The target is the large ribosomal subunit protein bL21 from bacteria, a small, strand-rich protein that helps build the ribosome's large subunit. Every structure and every binding effect described here is a model's prediction, and none should be taken as a laboratory result.

Target, bL21: MEFAVIKTGGKQYKVSVGDSVNIEKMRGEFKEGDKITFDKVLLVDNGKDTTTIGTPYIDGAKVEAVLEKIGRAKKVIVIKYKQKSRYFKKNGHRQPFFKVKIAAIV

The site is one face of the strands plus the loops beside them. Its nonpolar part is Phe3, Val5, Leu42, Leu43 and Ile53, with Tyr13 and Tyr57 adding aromatic surface. Around these sit polar and charged residues: Lys7, Gln12, Lys14, Asp45, Lys48 and Asp49.

The binder is a 93-residue helical minibinder that meets this site with its first two helices.

Starting binder: GAKRLLQVLRPLVPKVREQEAKVKKKAKQGPSRAEVMQLMEESQALNDTFMLIANDVNSMGIKKYMKTLRRLVRIFTAIFGRIMKILNRLMNQ

Here is the predicted structure of the unmutated complex.
């Protein structure tokens, strides 16, 4: 099966057309149904005999996706304990994410 | 499958060798901090791509490919380690 490796939000993702992938939320105003184009493509494999490797990115390669969902990951509880100067707040942060459906590797 | 992913890992080895040669050449030219940071980004991107695919092969648990996978990981990691040793030294100057 054809796949690509993209970089977004400082992380890399191995994706194929039809995949739903949770990625870090992108900056800007987005809503569900929006088209997203990833232009930092590090590698494309045609699933058969050809692998294209960027240096670090493949010029002109793009991965097109549709934003399916804007959500937040499960809460990560940072346990705080009281000793000297190490008392921390109990509340954790939920990382926002985009769930995207991969539509094309161009 | 796992066989195709191993075939994708193989050409990444000569790519990291090319990156090592590029880093060594640039190091002799007295690179700026910005140039060193760009080389770090390029080198880290290549390593992240290799490890992403290598971890995927590993997770499939197919015994007949594990020896080849371990060999490719060892070779790639050794070259990447040499690159980072050079770049870390340049960042500390």
């Amino acid at each position: 099966m054809e796949f690509a490796v993209i970089k977004t939000g400082g992380k890399q993702y191995k994706v194929s057309v039809g995949d739903s992938v949770n990625i870090e939320k992108m900056r800007g105003e987005f809503k569900e149904g929006d088209k997203i184009t990833f232009d930092k493509v590090l590698l494309v494999d045609n699933g058969k005999d050809t692998t294209t490797i960027g240096t670090p990115y493949i010029d002109g390669a793009k991965v097109e996706a549709v934003l399916e969902k804007i959500g937040r990951a499960k809460k990560v509880i940072v346990i705080k304990y009281k000793q000297k100067s190490r008392y921390f707040k109990k509340n954790g942060h939920r990382q926002p994410f985009f769930k995207v459906k991969i539509a094309a590797i161009v | 499958g796992a066989k195709r992913l191993l075939q994708v890992l193989r050409p990444l080895v000569p790519k990291v060798r090319e990156q090592e040669a590029k880093v060594k050449k640039k190091a002799k030219q007295g690179p700026s901090r910005a140039e060193v940071m760009q080389l770090m980004e390029e080198s880290q991107a290549l390593n992240d791509t290799f490890m992403l695919i290598a971890n995927d092969v590993n997770s499939m648990g197919i015994k007949k490919y594990m020896k080849t996978l371990r060999r490719l990981v060892r070779i790639f990691t050794a070259i990447f380690g040499r690159i980072m040793k050079i770049l870390n030294r340049l960042m500390n100057q």

In helix 1, binder Arg4 forms a salt bridge with target Asp45 and reaches the loop at target Gly47 to Asp49, while Leu5, Val8, Pro11, Leu12 and Lys15 cover target Phe3, Leu43 and Ile53. In helix 2, Ala45, Asp48 and Thr49 meet target Gln12, Leu52 lies over target Val5 to Lys14, Ile53 touches target Phe3, and Asp56 forms a salt bridge with target Lys14. This design is the first baseline.

The first mutant carries two substitutions, glutamate 41 to phenylalanine in helix 2 and phenylalanine 80 to histidine in helix 3. It is predicted to stabilize the complex, and it becomes the baseline. Glu41 has only a marginal contact with target Tyr57, whereas Phe41 rests against target Pro56 and Tyr57. An aromatic ring probably suits that nonpolar pair better than a carboxylate does. Residue 80 has no steady target contact before or after, and the two effects are not separated.

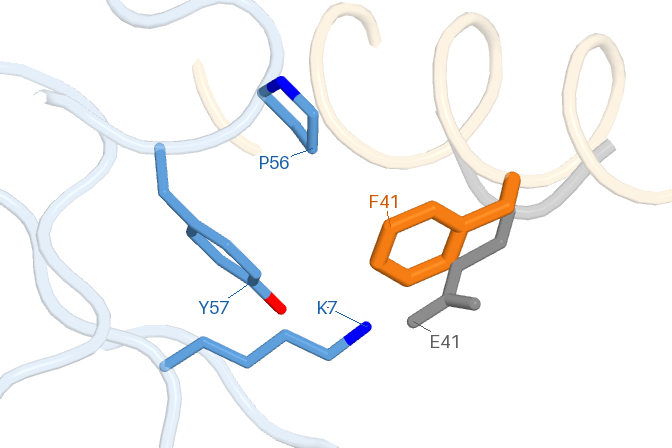
Glutamate 41 to phenylalanine, with the old side chain gray, the new one orange, and target Lys7, Pro56 and Tyr57 blue. Only one of the repeated predictions is pictured each time, with dashes for its possible hydrogen bonds; the text goes by what most predictions agree on, which may be fewer bonds.

The next mutant combines valine 8 to arginine with threonine 49 to leucine. It comes out far behind in the prediction, so the baseline stays. In the baseline, Val8 sits against target Phe3, Leu43 and Asp45, and Thr49 covers target Val5 and Leu43 while bonding to target Gln12. The model finds no reliable placement for the mutant, so its new contacts are unknown. A likely reason is that arginine brings bulk and charge to a spot where a small nonpolar side chain fits.

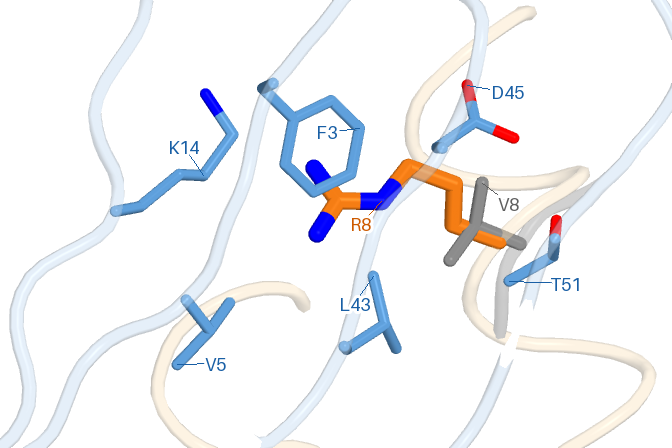
Valine 8 to arginine, laid onto the earlier design's pose, with target Phe3, Val5, Lys14, Leu43, Asp45 and Thr51.

Alanine 45 to threonine and aspartate 48 to histidine, neighbors on helix 2, make up the following mutant. Together they are predicted to destabilize the complex strongly, and the baseline is kept. The backbone of residue 45 still hydrogen-bonds to target Gln12, and Thr45 even gains target Leu42. His48, however, has little left of Asp48's contact with target Gln12, and two contacts elsewhere disappear: Leu12 with target Leu43 and Phe41 with target Tyr57. Perhaps the larger side chains shift the helix slightly, but the contacts alone don't account for so large a drop.

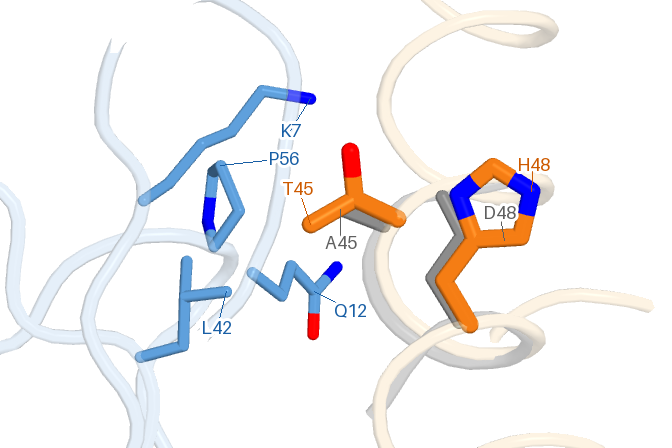
Alanine 45 to threonine and aspartate 48 to histidine, with target Lys7, Gln12, Leu42 and Pro56.

Leucine 12 to phenylalanine is paired with leucine 52 to lysine in the next mutant. The prediction puts it far behind, and the baseline is unchanged. Leu12 fills space against target Leu43 and Ile53, and Leu52 covers target Val5, Gln12, Tyr13 and Lys14. No dependable pose emerges for the pair. Lysine 52 would put a positive charge near target Lys14 in place of a nonpolar side chain, which is a plausible cause, though phenylalanine 12 may contribute.

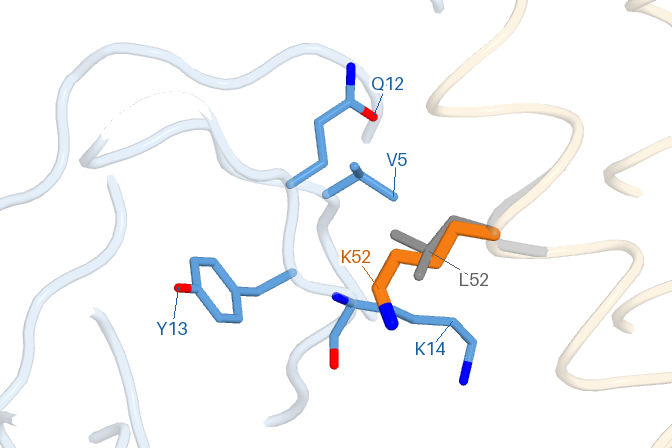
Leucine 52 to lysine, laid onto the earlier design's pose, with target Val5, Gln12, Tyr13 and Lys14.

Now lysine 15 to glutamate, at the far end of the helix 1 contact surface, joins aspartate 56 to proline in helix 2. This mutant is predicted to destabilize the complex by a wide margin; the baseline stands. Lys15 lies along target Ile53, and Asp56 holds the salt bridge with target Lys14. The binder's placement becomes uncertain. Proline removes the charge and is also a poor fit within a helix, so it is a reasonable suspect, but the effect of glutamate 15 can't be separated from it.

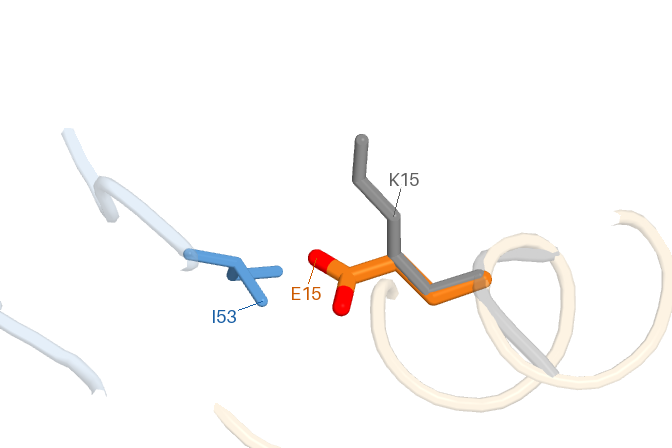
Lysine 15 to glutamate, laid onto the earlier design's pose, with target Ile53.

Another mutant has valine 8 to threonine and aspartate 56 to asparagine. Again the result is far behind the baseline, which carries on. Both changes are small in size: threonine is close to valine in shape, and asparagine to aspartate. What changes is polarity at residue 8, which faces target Phe3 and Leu43, and charge at residue 56, which pairs with target Lys14. Losing either feature could plausibly hurt, and with no trustworthy pose the shares remain unknown.

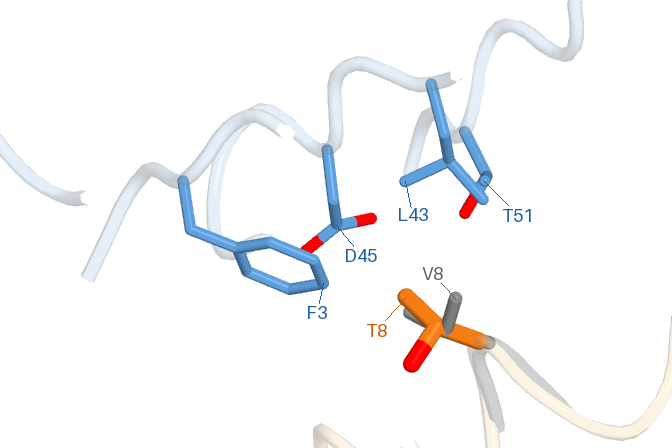
Valine 8 to threonine, laid onto the earlier design's pose, with target Phe3, Leu43, Asp45 and Thr51.

Arginine 4 to leucine and lysine 15 to methionine remove two positive charges from helix 1. The mutant is predicted to destabilize the complex severely, leaving the baseline in place. Arg4 is the most connected residue in the interface: besides its salt bridge with target Asp45, its side chain hydrogen-bonds to target Thr51 and to the backbone of target Lys48. Leucine can make none of these polar bonds, which probably matters a great deal here. Methionine 15 is an untested partner in the loss.

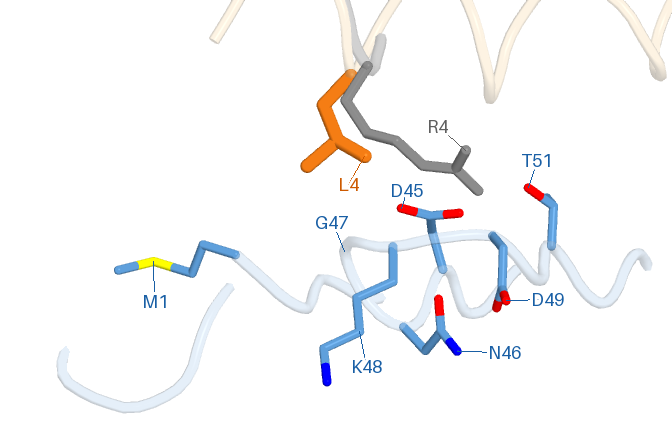
Arginine 4 to leucine, laid onto the earlier design's pose, with target Met1, Asp45, Asn46, Gly47, Lys48, Asp49 and Thr51.

Aspartate 48 to asparagine comes together with leucine 52 to phenylalanine, one helical turn apart. The mutant lands far behind in the prediction, and the baseline remains. Asp48 touches only target Gln12, while Leu52 spans four target residues. Phenylalanine keeps the nonpolar character but is larger and rigid, so it may not fit the space leucine occupies. The model gives no confident placement to check this against.

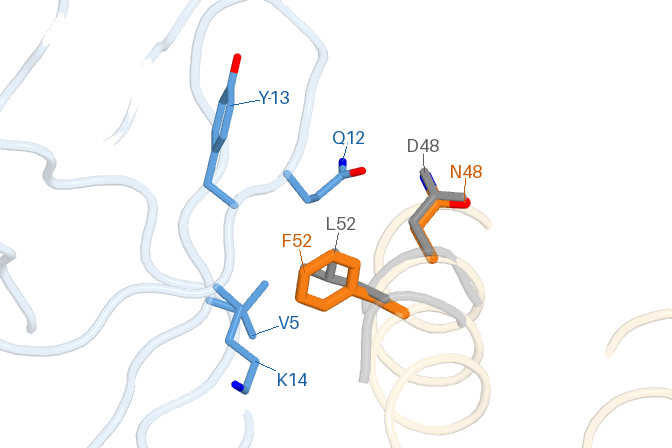
Leucine 52 to phenylalanine and aspartate 48 to asparagine, with target Val5, Gln12, Tyr13 and Lys14.

The same phenylalanine at residue 52 then appears with leucine 5 to phenylalanine. This mutant, too, is predicted to destabilize the complex strongly, so the baseline holds. Leu5 rests on target Phe3 and Lys14, next to the area Leu52 covers. Two larger rings in neighboring positions could crowd the interface, though the binder's placement is too uncertain to show it. Phenylalanine 52 now fails with two different partners, but it has not been tried alone.

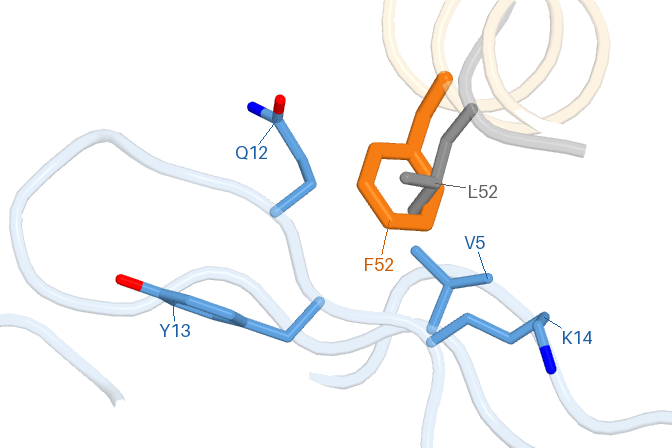
Leucine 52 to phenylalanine, with target Val5, Gln12, Tyr13 and Lys14.

Arginine 4 to leucine returns, this time with valine 8 to threonine. The mutant falls far behind the baseline, which is retained. The pair gives up the charged anchor to target Asp45 and places a hydroxyl against target Phe3 and Leu43. In effect, the polar spot receives a nonpolar side chain and the nonpolar spot a more polar one, a mismatch that likely explains the loss. The pose is again unreliable.

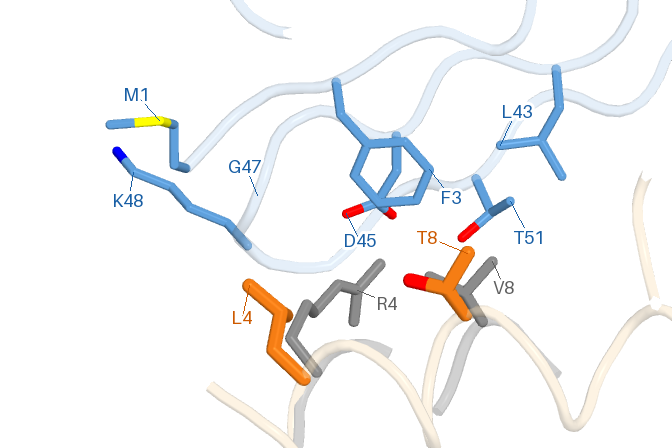
Arginine 4 to leucine and valine 8 to threonine, laid onto the earlier design's pose, with target Met1, Phe3, Leu43, Asp45, Gly47, Lys48 and Thr51.

Proline 11 to alanine in helix 1 is combined with aspartate 56 to glutamate in helix 2. The mutant comes out ahead in the prediction and becomes the new baseline. Ala11 nearly loses the contact that Pro11 has with target Ile53. Glu56 keeps the salt bridge with target Lys14 and, being one carbon longer, also lies against that lysine. The added contact is a plausible source of the gain, but alanine, which favors helices more than proline does, may share it.

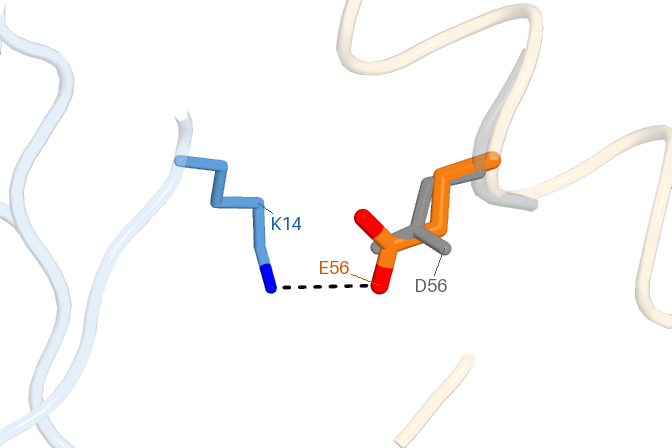
Aspartate 56 to glutamate, with target Lys14.

From this baseline, one mutant has phenylalanine 41 to leucine and alanine 45 to lysine. It is predicted to destabilize the complex strongly and is not carried forward. Leu41 loses the steady contact with target Pro56 and Tyr57. Lys45 keeps its backbone bond to target Gln12 and gains target Lys7, Leu42, Pro56 and Tyr57, yet Leu5 loses target Lys14. More contacts do not mean a better prediction here; a likely cost is the positive charge set beside target Lys7.

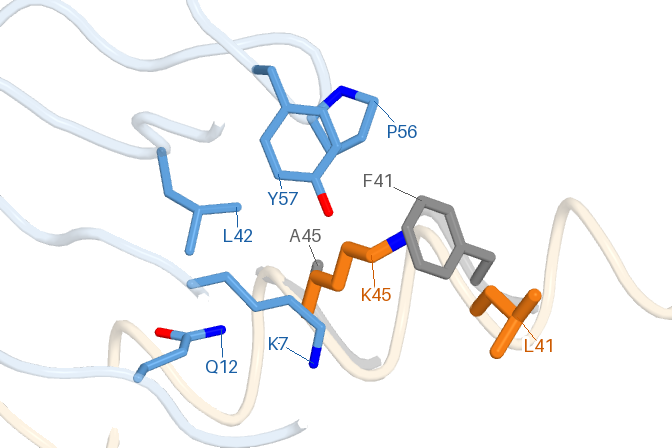
Alanine 45 to lysine and phenylalanine 41 to leucine, with target Lys7, Gln12, Leu42, Pro56 and Tyr57.

Phenylalanine 41 to threonine is next, with isoleucine 53 to phenylalanine. This mutant comes out behind, plainly but less drastically, and the baseline stays. Thr41 has no steady target contact. Phe53 reaches further than Ile53 did, touching target Val5, Lys14 and Leu43 as well as Phe3. Meanwhile Arg4 shifts from target Gly47 toward Phe3, Leu5 loses Lys14, and Val8 loses Leu43. The larger ring perhaps gains its contacts at its neighbors' expense.

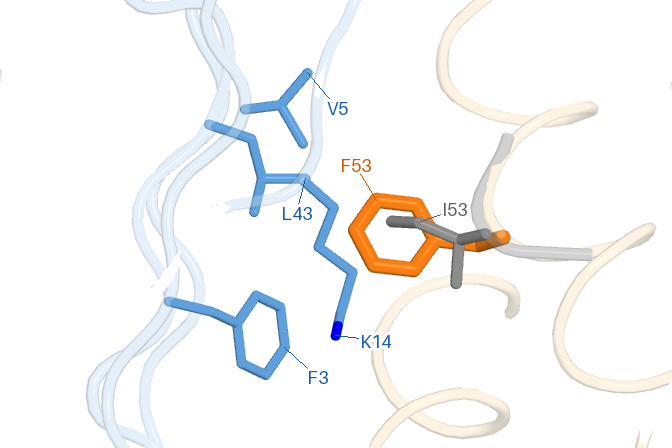
Isoleucine 53 to phenylalanine, with target Phe3, Val5, Lys14 and Leu43.

Valine 8 to glutamine and lysine 15 to phenylalanine alter helix 1 again. The prediction is heavily destabilizing, and the baseline is kept. Glutamine is longer and more polar than valine, so it probably suits target Phe3 and Leu43 poorly. Phenylalanine 15 might have been expected to suit target Ile53, but no confident pose shows whether it does.

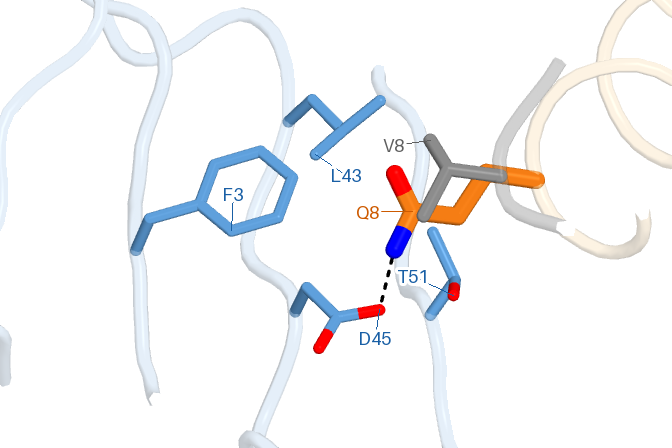
Valine 8 to glutamine, with target Phe3, Leu43, Asp45 and Thr51.

Phenylalanine 41 to leucine reappears, now with isoleucine 62 to glutamate in a loop away from the target. The mutant is predicted to be level with the baseline, which is retained. Leu41 again lacks a steady contact with target Pro56 and Tyr57, and residue 62 has none in either version. The lost aromatic contact therefore seems to cost little, unless the loop change offsets it.

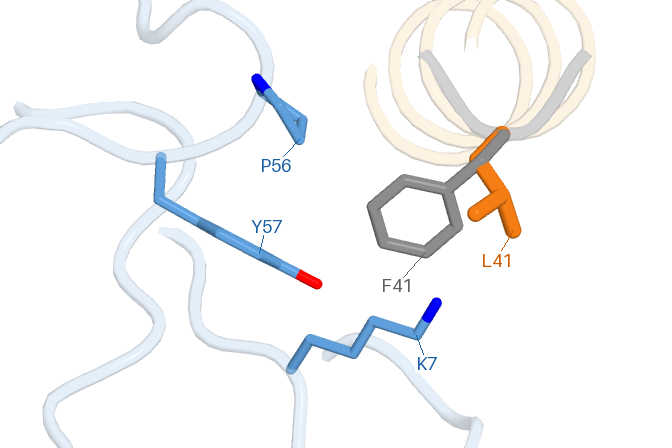
Phenylalanine 41 to leucine, with target Lys7, Pro56 and Tyr57.

Threonine 49 to leucine also returns, with asparagine 58 to glutamate, a residue without steady target contact. The outcome is essentially neutral, and the baseline does not change. Leu49 still covers target Val5 and Leu43 and keeps its backbone bond to target Gln12, but the other hydrogen bond to Gln12 is gone. Val8 and Leu12 lose target Leu43, and Ile53 loses Phe3. Leucine's extra nonpolar surface may balance these losses.

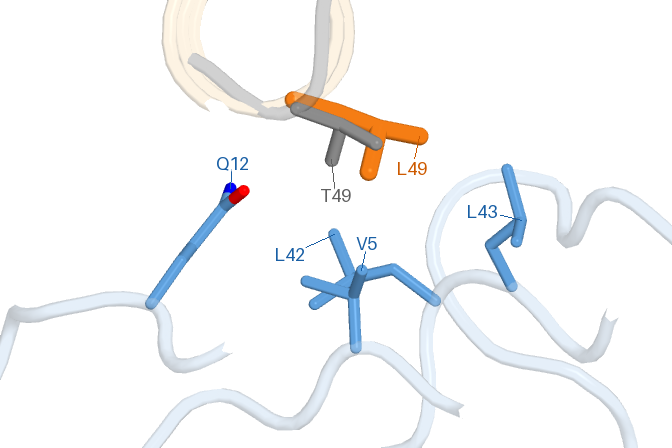
Threonine 49 to leucine, with target Val5, Gln12, Leu42 and Leu43.

The overall best is the mutant with alanine 11 and glutamate 56, which also carries phenylalanine 41 and histidine 80. It is predicted to bind far better than the starting design, with a confident modelled interface.

Final binder: GAKRLLQVLRALVPKVREQEAKVKKKAKQGPSRAEVMQLMFESQALNDTFMLIANEVNSMGIKKYMKTLRRLVRIFTAIHGRIMKILNRLMNQ

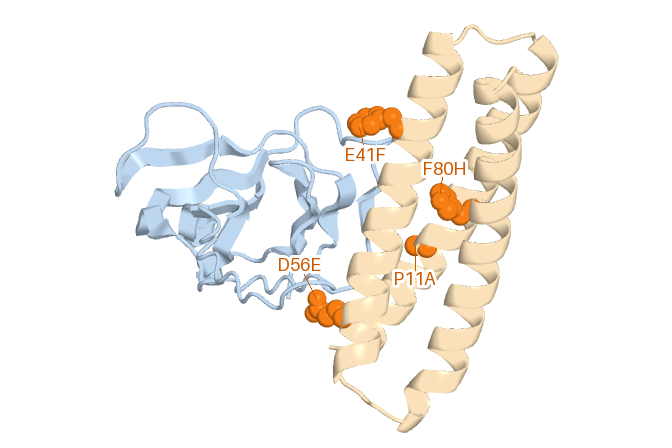
The whole final complex, with the target pale blue, the binder pale orange, and the side chains that differ from the start as orange spheres.

For this target, the predictions favor a nonpolar core framed by well-placed charges. Binder residue 8 should stay small and nonpolar against target Phe3 and Leu43: arginine, threonine and glutamine all fall far behind, though always beside a second change. Leucine is the safest choice at residue 52, where lysine and phenylalanine both fail in combination, and the leucines at 5 and 12 are best kept, on thinner evidence. Arginine at residue 4 answers target Asp45 and the nearby loop, and both mutants lacking it do badly. Residue 56 needs a negative charge for target Lys14; glutamate appears in the best design, while asparagine and proline appear in poor ones. Lysine 15 is worth keeping, since glutamate, methionine and phenylalanine all sit in failed pairs, although its one contact doesn't explain why.

Other positions call for restraint or allow some freedom. Alanine 45 should stay small, because lysine fails beside a leucine 41 that is neutral in another pairing, and threonine fails beside histidine 48. Aspartate 48 is prudent to keep, though its replacements were never isolated. Residue 49 accepts threonine or leucine, and residue 41 phenylalanine or leucine, with little predicted difference. Above all, avoid polar or charged side chains against the Phe3 and Leu43 patch, avoid losing the charges that face Asp45 and Lys14, and don't assume that a larger side chain with more contacts makes a better binder.